Sequence changes in a nanobody against a HicA family toxin

The target was a HicA family addiction module toxin from Acidithiobacillus, possibly a single domain of the full protein. The site was largely helical, taking in the N-terminal helix, a helix near the C terminus and neighbouring loops. The binder was a 122-residue nanobody.

Target sequence: MNKREKLLAKAQMGAELSYSEFQTLLTQQGWRYSGHEGSHAKWVSPAGTRLMIQDSKGKAKRYQVRLFLKSLDKEVL

Starting nanobody: QVQLQESGGGLVQAGGSLRLSCAASGSDTVFVKDGWYRQAPGKEREFVATIGILGTTNYADSVKGRFTISRDNAKNTVYLQMNSLKPEDTAVYYCAVALRAYVRGPDDYDYWGQGTQVTVSS

Structure prediction before any mutation:
């Protein structure tokens, strides 16, 4: 089983991701890091959608992962 | 490697219904987007419906209100419920899956099924 499929399944089911896992998931979906604003890292999708994410004691914030997944469903190119 | 197998096609009278299934098999079958496309003789393959990882659906205008896409993640199967069928729905129906969300057309899908024939008689 590859890492992409494990991370997507974790995110889809609402399981907690590490911050590193969330960054990997973003990269696998073509998002790129675009700088920081304070404690928040800015990431930009292939379609130009922006998302701010933060390292919460090594964990990803659940609502930020959900915003990411919502973006995947709604982006039409 | 992923294999997709469509089933449920056939011959039906106008106004009838069919339910297509697309079963995915392989070592790992988590997809960001699942779609149905169709191709009639002499025409380009056209978009019918998609469903995203959180269940957001999209439909071609020609099928809205008549067709419903759904997914059973436990069975790795995507369905297309086709109601109020018309002769112009006659086509080979293909399922497709994408590993990435940014699907602009057929060339962006990673795996395709072999197709199932749907024929709607008047």
């Amino acid at each position: 089983m590859n890492k992409r499929e494990k991370l997507l399944a974790k995110a889809q089911m609402g399981a907690e991701l590490s911050y590193s896992e969330f960054q990997t998931l973003l990269t696998q979906q073509g998002w790129r890091y675009s700088g920081h604003e304070g404690s928040h890292a800015k990431w930009v999708s292939p379609a130009g959608t922006r998302l701010m994410i933060q390292d919460s004691k090594g964990k990803a914030k659940r609502y930020q992962v959900r915003l990411f997944l919502k973006s995947l469903d709604k982006e039409v190119l | 490697q992923v294999q997709l197998q469509e089933s449920g096609g056939g011959l039906v009278q106008a106004g009838g219904s069919l339910r297509l299934s697309c079963a995915a098999s392989g070592s790992d079958t988590v997809f960001v987007k699942d779609g149905w496309y169709r191709q009639a003789p002499g025409k380009e393959r056209e978009f019918v419906a998609t469903i995203g990882i959180l269940g957001t659906t999209n439909y071609a205008d020609s099928v809205k209100g008549r067709f419903t896409i759904s997914r059973d993640n436990a069975k790795n199967t995507v369905y297309l419920q086709m109601n109020s069928l018309k002769p112009e729905d006659t086509a080979v129906y293909y399922c497709a899956v994408a590993l990435r969300a940014y699907v602009r057309g057929p060339d962006d899908y990673d795996y395709w099924g072999q197709g199932t024939q749907v024929t709607v008689s008047s």

Every structure and every effect of a change described here was computed, not measured. Residues are numbered sequentially along each chain, not by an antibody scheme. Each step changed the nanobody and compared the variant with the parent, the best design up to that point.

In the starting model, the binder's CDR1 lay against the target's N-terminal helix, around Glu5 and Leu8. CDR2 gathered around the target's Asp73, while CDR3 reached Arg4, Gln29 and the C-terminal tail.

The Val32Ile + Thr56Asn variant was predicted to lose affinity. In CDR1, Ile32 kept valine's contacts with the target's Leu8 and Leu72 and also reached Gln29. In CDR2, Asn56 still engaged the target's Asp73, but its side-chain hydrogen bond now went to that residue's backbone. The binder's Asp28 also slipped off Glu5. Either added bulk or altered bonding could have been responsible.

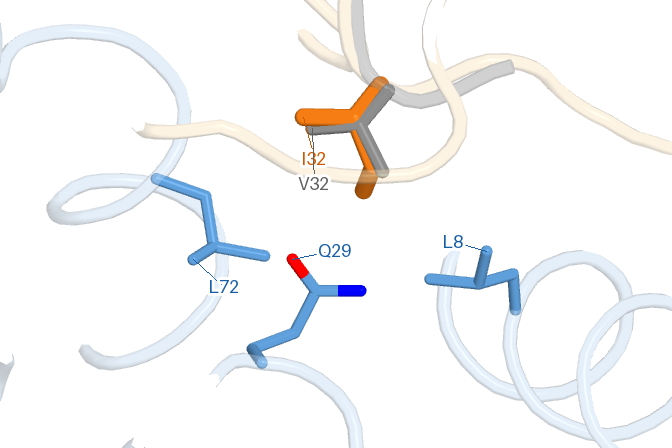
Val32Ile beside the target's Leu8, Gln29 and Leu72, with the old side chain gray, the new one orange and target residues blue. These views use one predicted model apiece and draw its polar contacts as dashes; a bond that most other predictions lack is treated as absent in the text.

With Ile53Arg in the binder, predicted affinity fell sharply. Isoleucine in CDR2 had rested on the target's Leu8, Gln12 and Leu69, with backbone hydrogen bonds to Gln12 and Asp73. The variant could not be placed reliably. A charged side chain was plausibly a poor substitute on those leucines, at least in this parent.

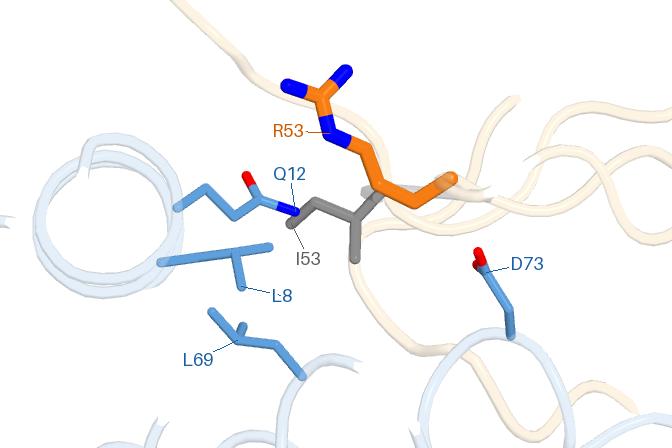
Ile53Arg with the target's Leu8, Gln12, Leu69 and Asp73.

If tested, Leu54Lys was expected to come out far behind the parent. Leucine in CDR2 had lain across the target's Leu69, Lys70 and Asp73, and the lysine variant found no dependable binding mode. Lysine would give up branched, nonpolar packing and bring a positive charge close to Lys70.

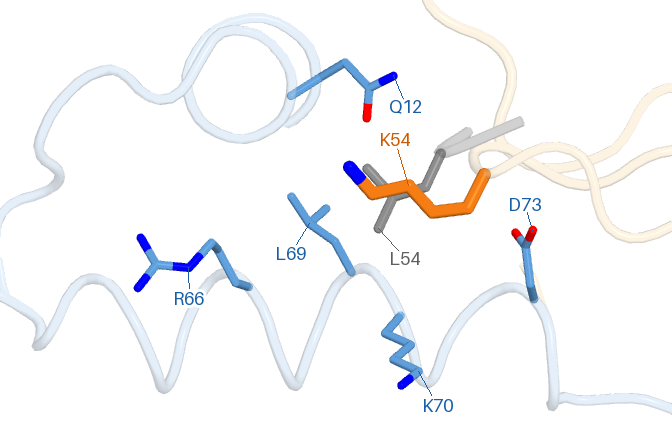
Leu54Lys with the target's Arg66, Leu69, Lys70 and Asp73.

The Asp28Gly + Val30Met + Ala101Asn variant lost predicted affinity. Gly28 removed a negative charge near the target's Glu5 and formed a backbone hydrogen bond to it, though the packing on Met1 and Glu5 was gone. Met30 extended valine's reach from Leu8 and Ala9 to Glu5 and Gln12. Asn101 in CDR3 kept alanine's contacts, but the neighbouring Tyr102 left the target's Leu72. The gains in CDR1 were evidently not enough, and no single change could be blamed.

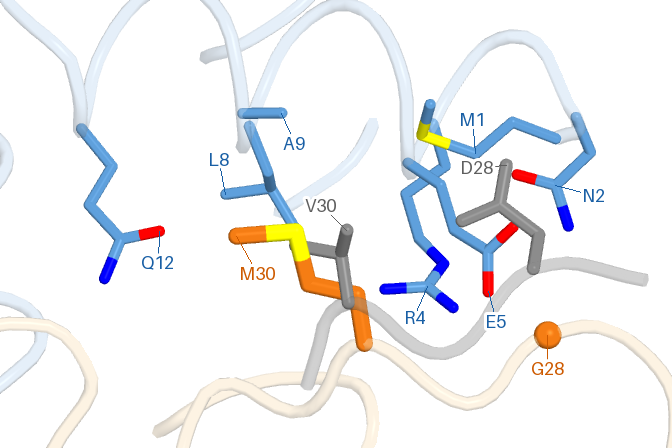
Val30Met and Asp28Gly along the target's Met1, Arg4, Glu5, Leu8, Ala9 and Gln12.

Putting Ile53Met + Leu54Arg + Thr56Met into the binder lowered predicted affinity steeply. All three original residues had bonded to the target's Asp73, and the new complex was too uncertain to interpret. Losing both branched hydrophobic side chains and the threonine hydroxyl may have disrupted the fit of CDR2.

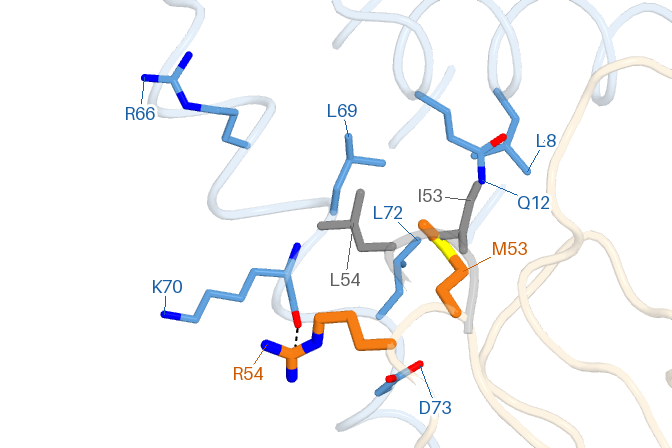
Ile53Met and Leu54Arg near the target's Leu8, Gln12, Leu69, Lys70 and Asp73.

In a test, Leu54Asp would be expected to trail the parent by a wide margin. No reliable pose emerged. Aspartate might have paired with the target's Lys70, but it would also sit near Asp73 and cover Leu69 poorly. Since both charges had fared badly here, the loss of leucine's packing was the likelier common cause.

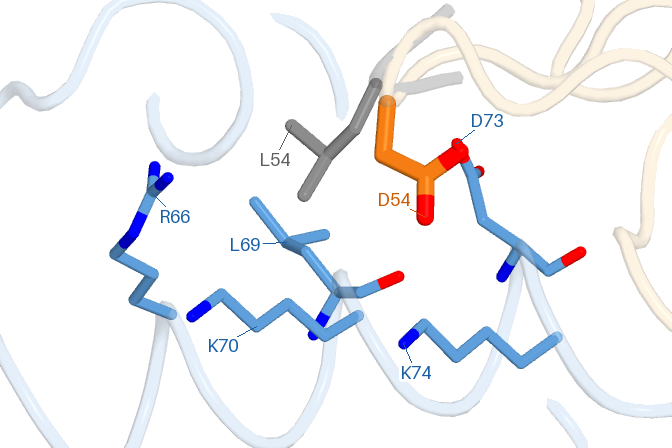
Leu54Asp, laid onto the parent's pose, with the target's Arg66, Leu69, Lys70, Asp73 and Lys74.

The Gly52Pro variant was predicted to lose much of its affinity. Glycine had only grazed the target's Asp73, yet the variant had no trustworthy placement. Proline restricts the backbone, and it may have distorted the following stretch of CDR2, which supplied the hydrogen bonds to Asp73.

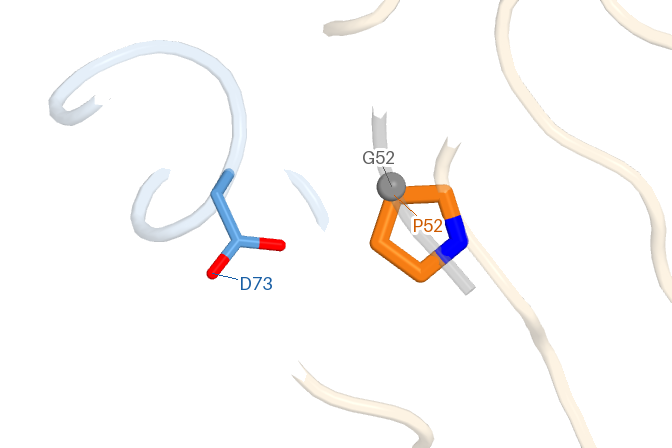
Gly52Pro next to the target's Asp73.

When Gly52Arg + Leu54Ser + Leu99Thr went into the binder, computed affinity dropped heavily. These changes added bulk beside the target's Asp73, shrank the side chain covering Leu69 and Lys70, and shortened the CDR3 residue that lay against Arg4. With no credible complex to inspect, their effects could not be separated.

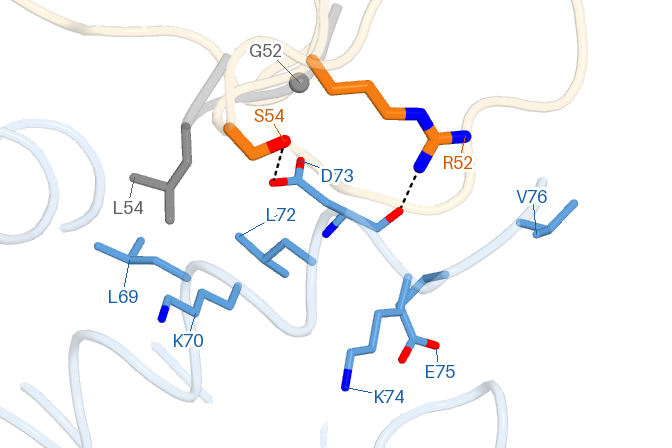
Leu54Ser and Gly52Arg along the target's Leu69, Lys70, Leu72, Asp73 and Glu75.

If tested, Asp28Phe + Val32Ile + Ile53His was expected to finish well below the parent, by a large margin. The original residues had touched the target's Met1, Glu5, Leu8, Leu69 and Leu72, among others, and the variant's position was left unresolved. A polar histidine ring may have suited the leucines poorly, though the two bulkier CDR1 residues could also have contributed.

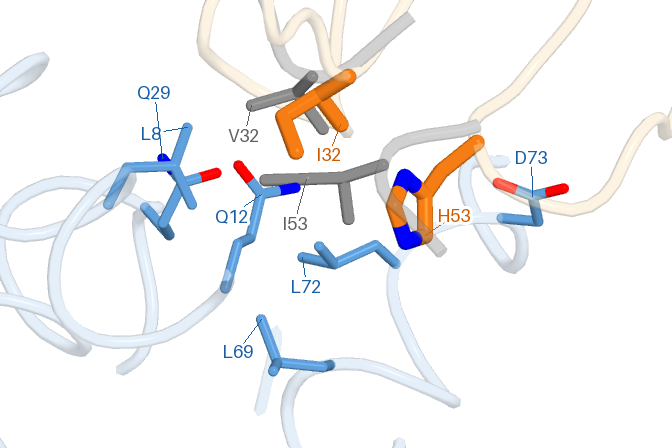
Ile53His and Val32Ile with the target's Leu8, Gln12, Leu69, Leu72 and Asp73.

The Leu99His + Tyr102Asn variant kept about the same predicted affinity, and the parent was retained. His99 preserved leucine's contacts and added a hydrogen bond to the target's Arg4. Tyr102 had hydrogen-bonded to Trp31 and Glu75 and packed against Pro46, Leu72, Glu75 and Leu77, whereas Asn102 touched only Leu77. Either the gain at 99 offset this loss, or the tyrosine mattered less than its contacts suggested.

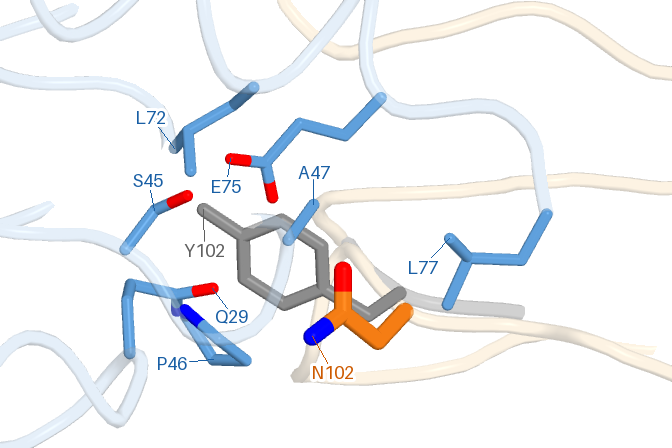
Tyr102Asn with the target's Pro46, Leu72, Glu75 and Leu77.

With Leu54Tyr + Ala101Asn in the binder, modelled affinity fell a long way, and no convincing pose remained. Asn101 had earlier been accommodated against the target's Leu72, so suspicion fell mainly on Tyr54. Its broad ring may not have fitted leucine's place against Leu69, Lys70 and Asp73.

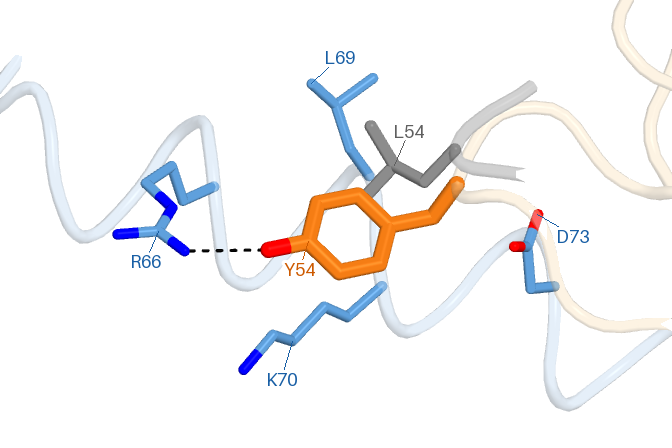
Leu54Tyr with the target's Arg66, Leu69, Lys70 and Asp73.

On testing, Val32Ile + Ile53Ala would be expected to come out behind the parent. Ala53 kept the backbone hydrogen bond to the target's Asp73 but lost isoleucine's contacts with Leu8, Gln12 and Leu69. Ile32 touched Leu8 but no longer Leu72. Thinner cover over these leucines was a reasonable explanation.

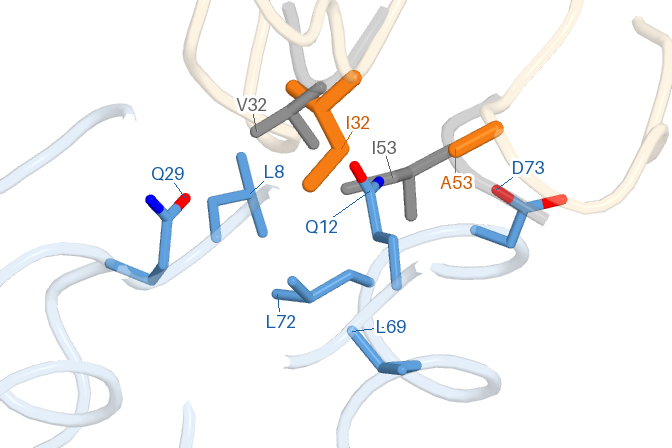
Ile53Ala and Val32Ile with the target's Leu8, Gln12, Leu69, Leu72 and Asp73.

The Gly52Ile variant showed a large predicted loss of affinity. Like the proline variant, it could not be docked with any certainty. Glycine's faint contact with the target's Asp73 therefore seemed to understate its role, which was probably to leave room or permit the shape of the loop.

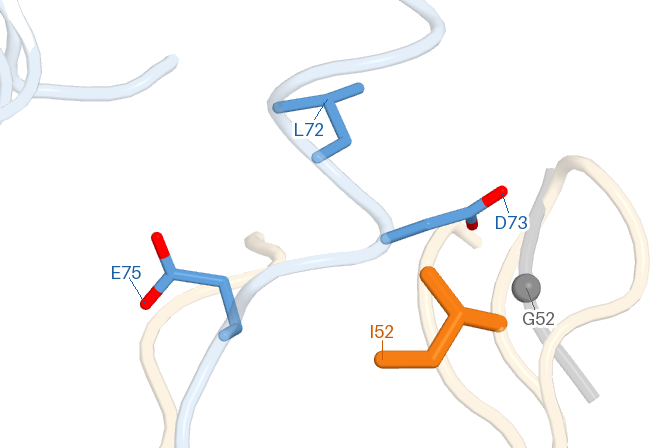
Gly52Ile near the target's Leu72, Asp73 and Glu75.

When Thr56Lys was put into the binder, predicted affinity held, and the parent stayed in place. Lysine kept the packing and backbone hydrogen bond to the target's Asp73 but lost threonine's side-chain bond, and no salt bridge replaced it. Elsewhere, Val32 left the target's Leu8 and Tyr102 left Leu72. The hydroxyl at 56 appeared dispensable.

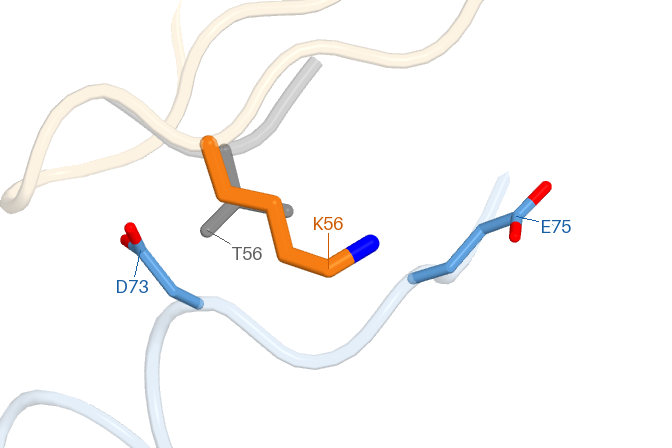
Thr56Lys with the target's Asp73 and Glu75.

If tested, Val103Leu was expected to come out ahead of the parent, and it became the new parent. Valine in CDR3 had made no lasting contact, and leucine only brushed the target's Leu77. The other differences lay elsewhere: the binder's Lys33 bonded to the backbone of Glu75, Tyr102 reached Gln29, and Thr29 replaced Asp28 against Glu5, ending a close approach of like charges. The benefit was probably indirect, through a small resettling of the loops.

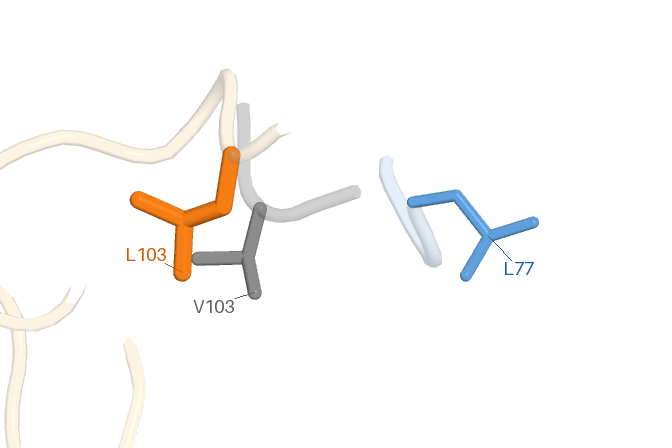
Val103Leu beside the target's Leu77.

The Ile53Arg + Leu99Tyr variant gained predicted affinity, and both changes were carried forward. Leu99 had packed against the target's Arg4, whereas Tyr99 lay on Glu5 and Leu8 and hydrogen-bonded to Glu5, keeping the backbone bond to Gln29. Arg53 still packed on Gln12 and bonded to Asp73 but gave up Leu8 and Leu69. The binder's Lys33 and Thr56 gained packing on Asp73 and Lys74, respectively, while Leu54 left Leu69. Ile53Arg alone had fared very badly in the starting design. Tyrosine may have compensated by covering Leu8, but Leu103 was now present too, and neither new change was isolated in this parent.

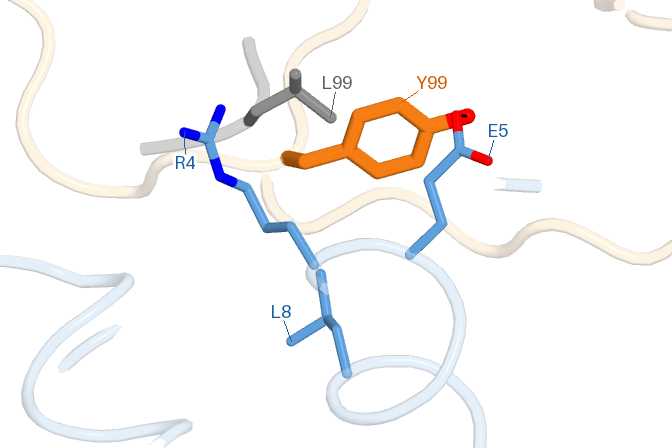
Leu99Tyr with the target's Arg4, Glu5 and Leu8.

With Asp28Gly + Thr29Leu + Gly105Ser in the binder, predicted affinity rose, and this variant became the parent. Asp28 had packed on the target's Met1, while Gly28 only skimmed Met1 and Glu5. Positions 29 and 105 made no stable contact before or after. However, the binder's Val30 gained packing on Glu5 and Leu8 and a backbone hydrogen bond to Gln12. CDR1 may have settled better along the helix, though no one change could be credited.

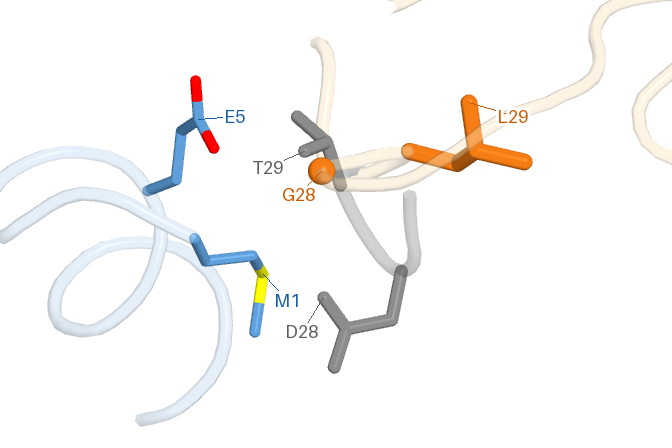
Asp28Gly and Thr29Leu near the target's Met1 and Glu5, with the old binder laid onto the new pose.

In a test, Gly28Thr + Val30Ala + Ala101Gly would be expected to fall behind the parent. Thr28 packed against the target's Met1, but Ala30 lost valine's hold on Glu5 and Leu8, and Gly101 lost alanine's contact with Leu72. The binder's Tyr99 also lost its hydrogen bond to Glu5, and Asp110 its salt bridge with Arg4. Trimming two small hydrophobic side chains plausibly loosened the interface.

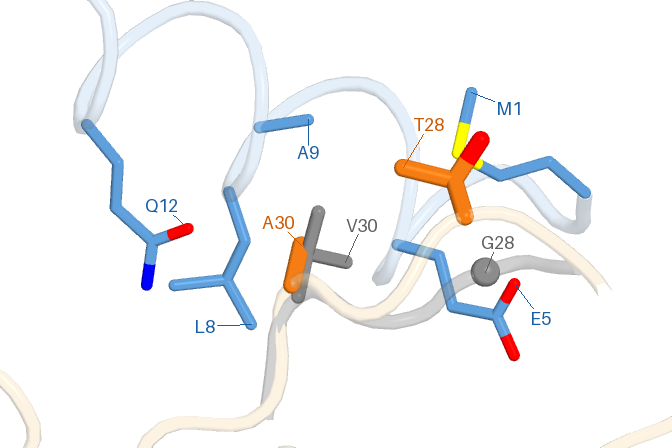
Val30Ala and Gly28Thr with the target's Met1, Glu5, Leu8, Ala9 and Gln12.

The best design overall thus carried Asp28Gly + Thr29Leu + Ile53Arg + Leu99Tyr + Val103Leu + Gly105Ser. It was predicted to bind far better than the start, with a confidently modelled interface.

Final nanobody: QVQLQESGGGLVQAGGSLRLSCAASGSGLVFVKDGWYRQAPGKEREFVATIGRLGTTNYADSVKGRFTISRDNAKNTVYLQMNSLKPEDTAVYYCAVAYRAYLRSPDDYDYWGQGTQVTVSS

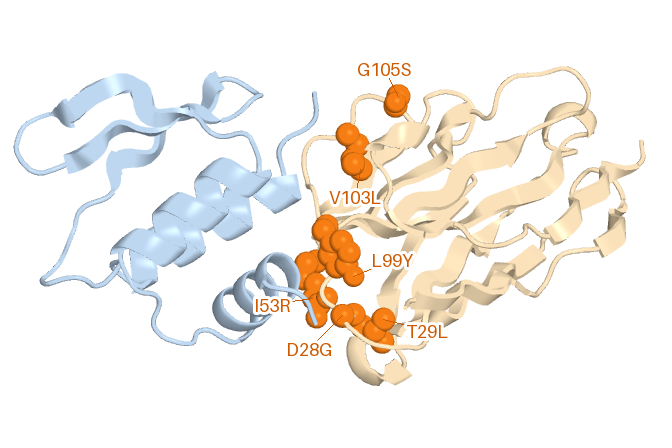
The final complex, with the target pale blue, the binder pale orange and side chains that differ from the start as orange spheres.

For this target, the predictions favored a CDR2 whose backbone at positions 53 to 56 could hydrogen-bond to the target's Asp73. That went with glycine at 52 and leucine at 54, which in the final model lay across Leu69, Lys70 and Asp73. Every variant replacing either residue did far worse, so side chains at 52 and charged, polar or aromatic ones at 54 were best avoided. Position 56 accepted threonine or lysine.

They also favored nonpolar cover on the target's Leu8 and Leu72, supplied by the binder's Val30, Val32, Tyr99 and Ala101, and disfavored shrinking 30 and 101 together. Arginine at 53 was acceptable only in the design that also had Tyr99 and Leu103. Along the N-terminal helix, the best design had no acidic side chain at 28, a tyrosine hydroxyl bonded to the target's Glu5, and Asp110 paired with Arg4. At the target's tail, Tyr102 made broad contact, though it could be replaced when His99 came with the change, and leucine was preferred to valine at 103 despite hardly touching the target.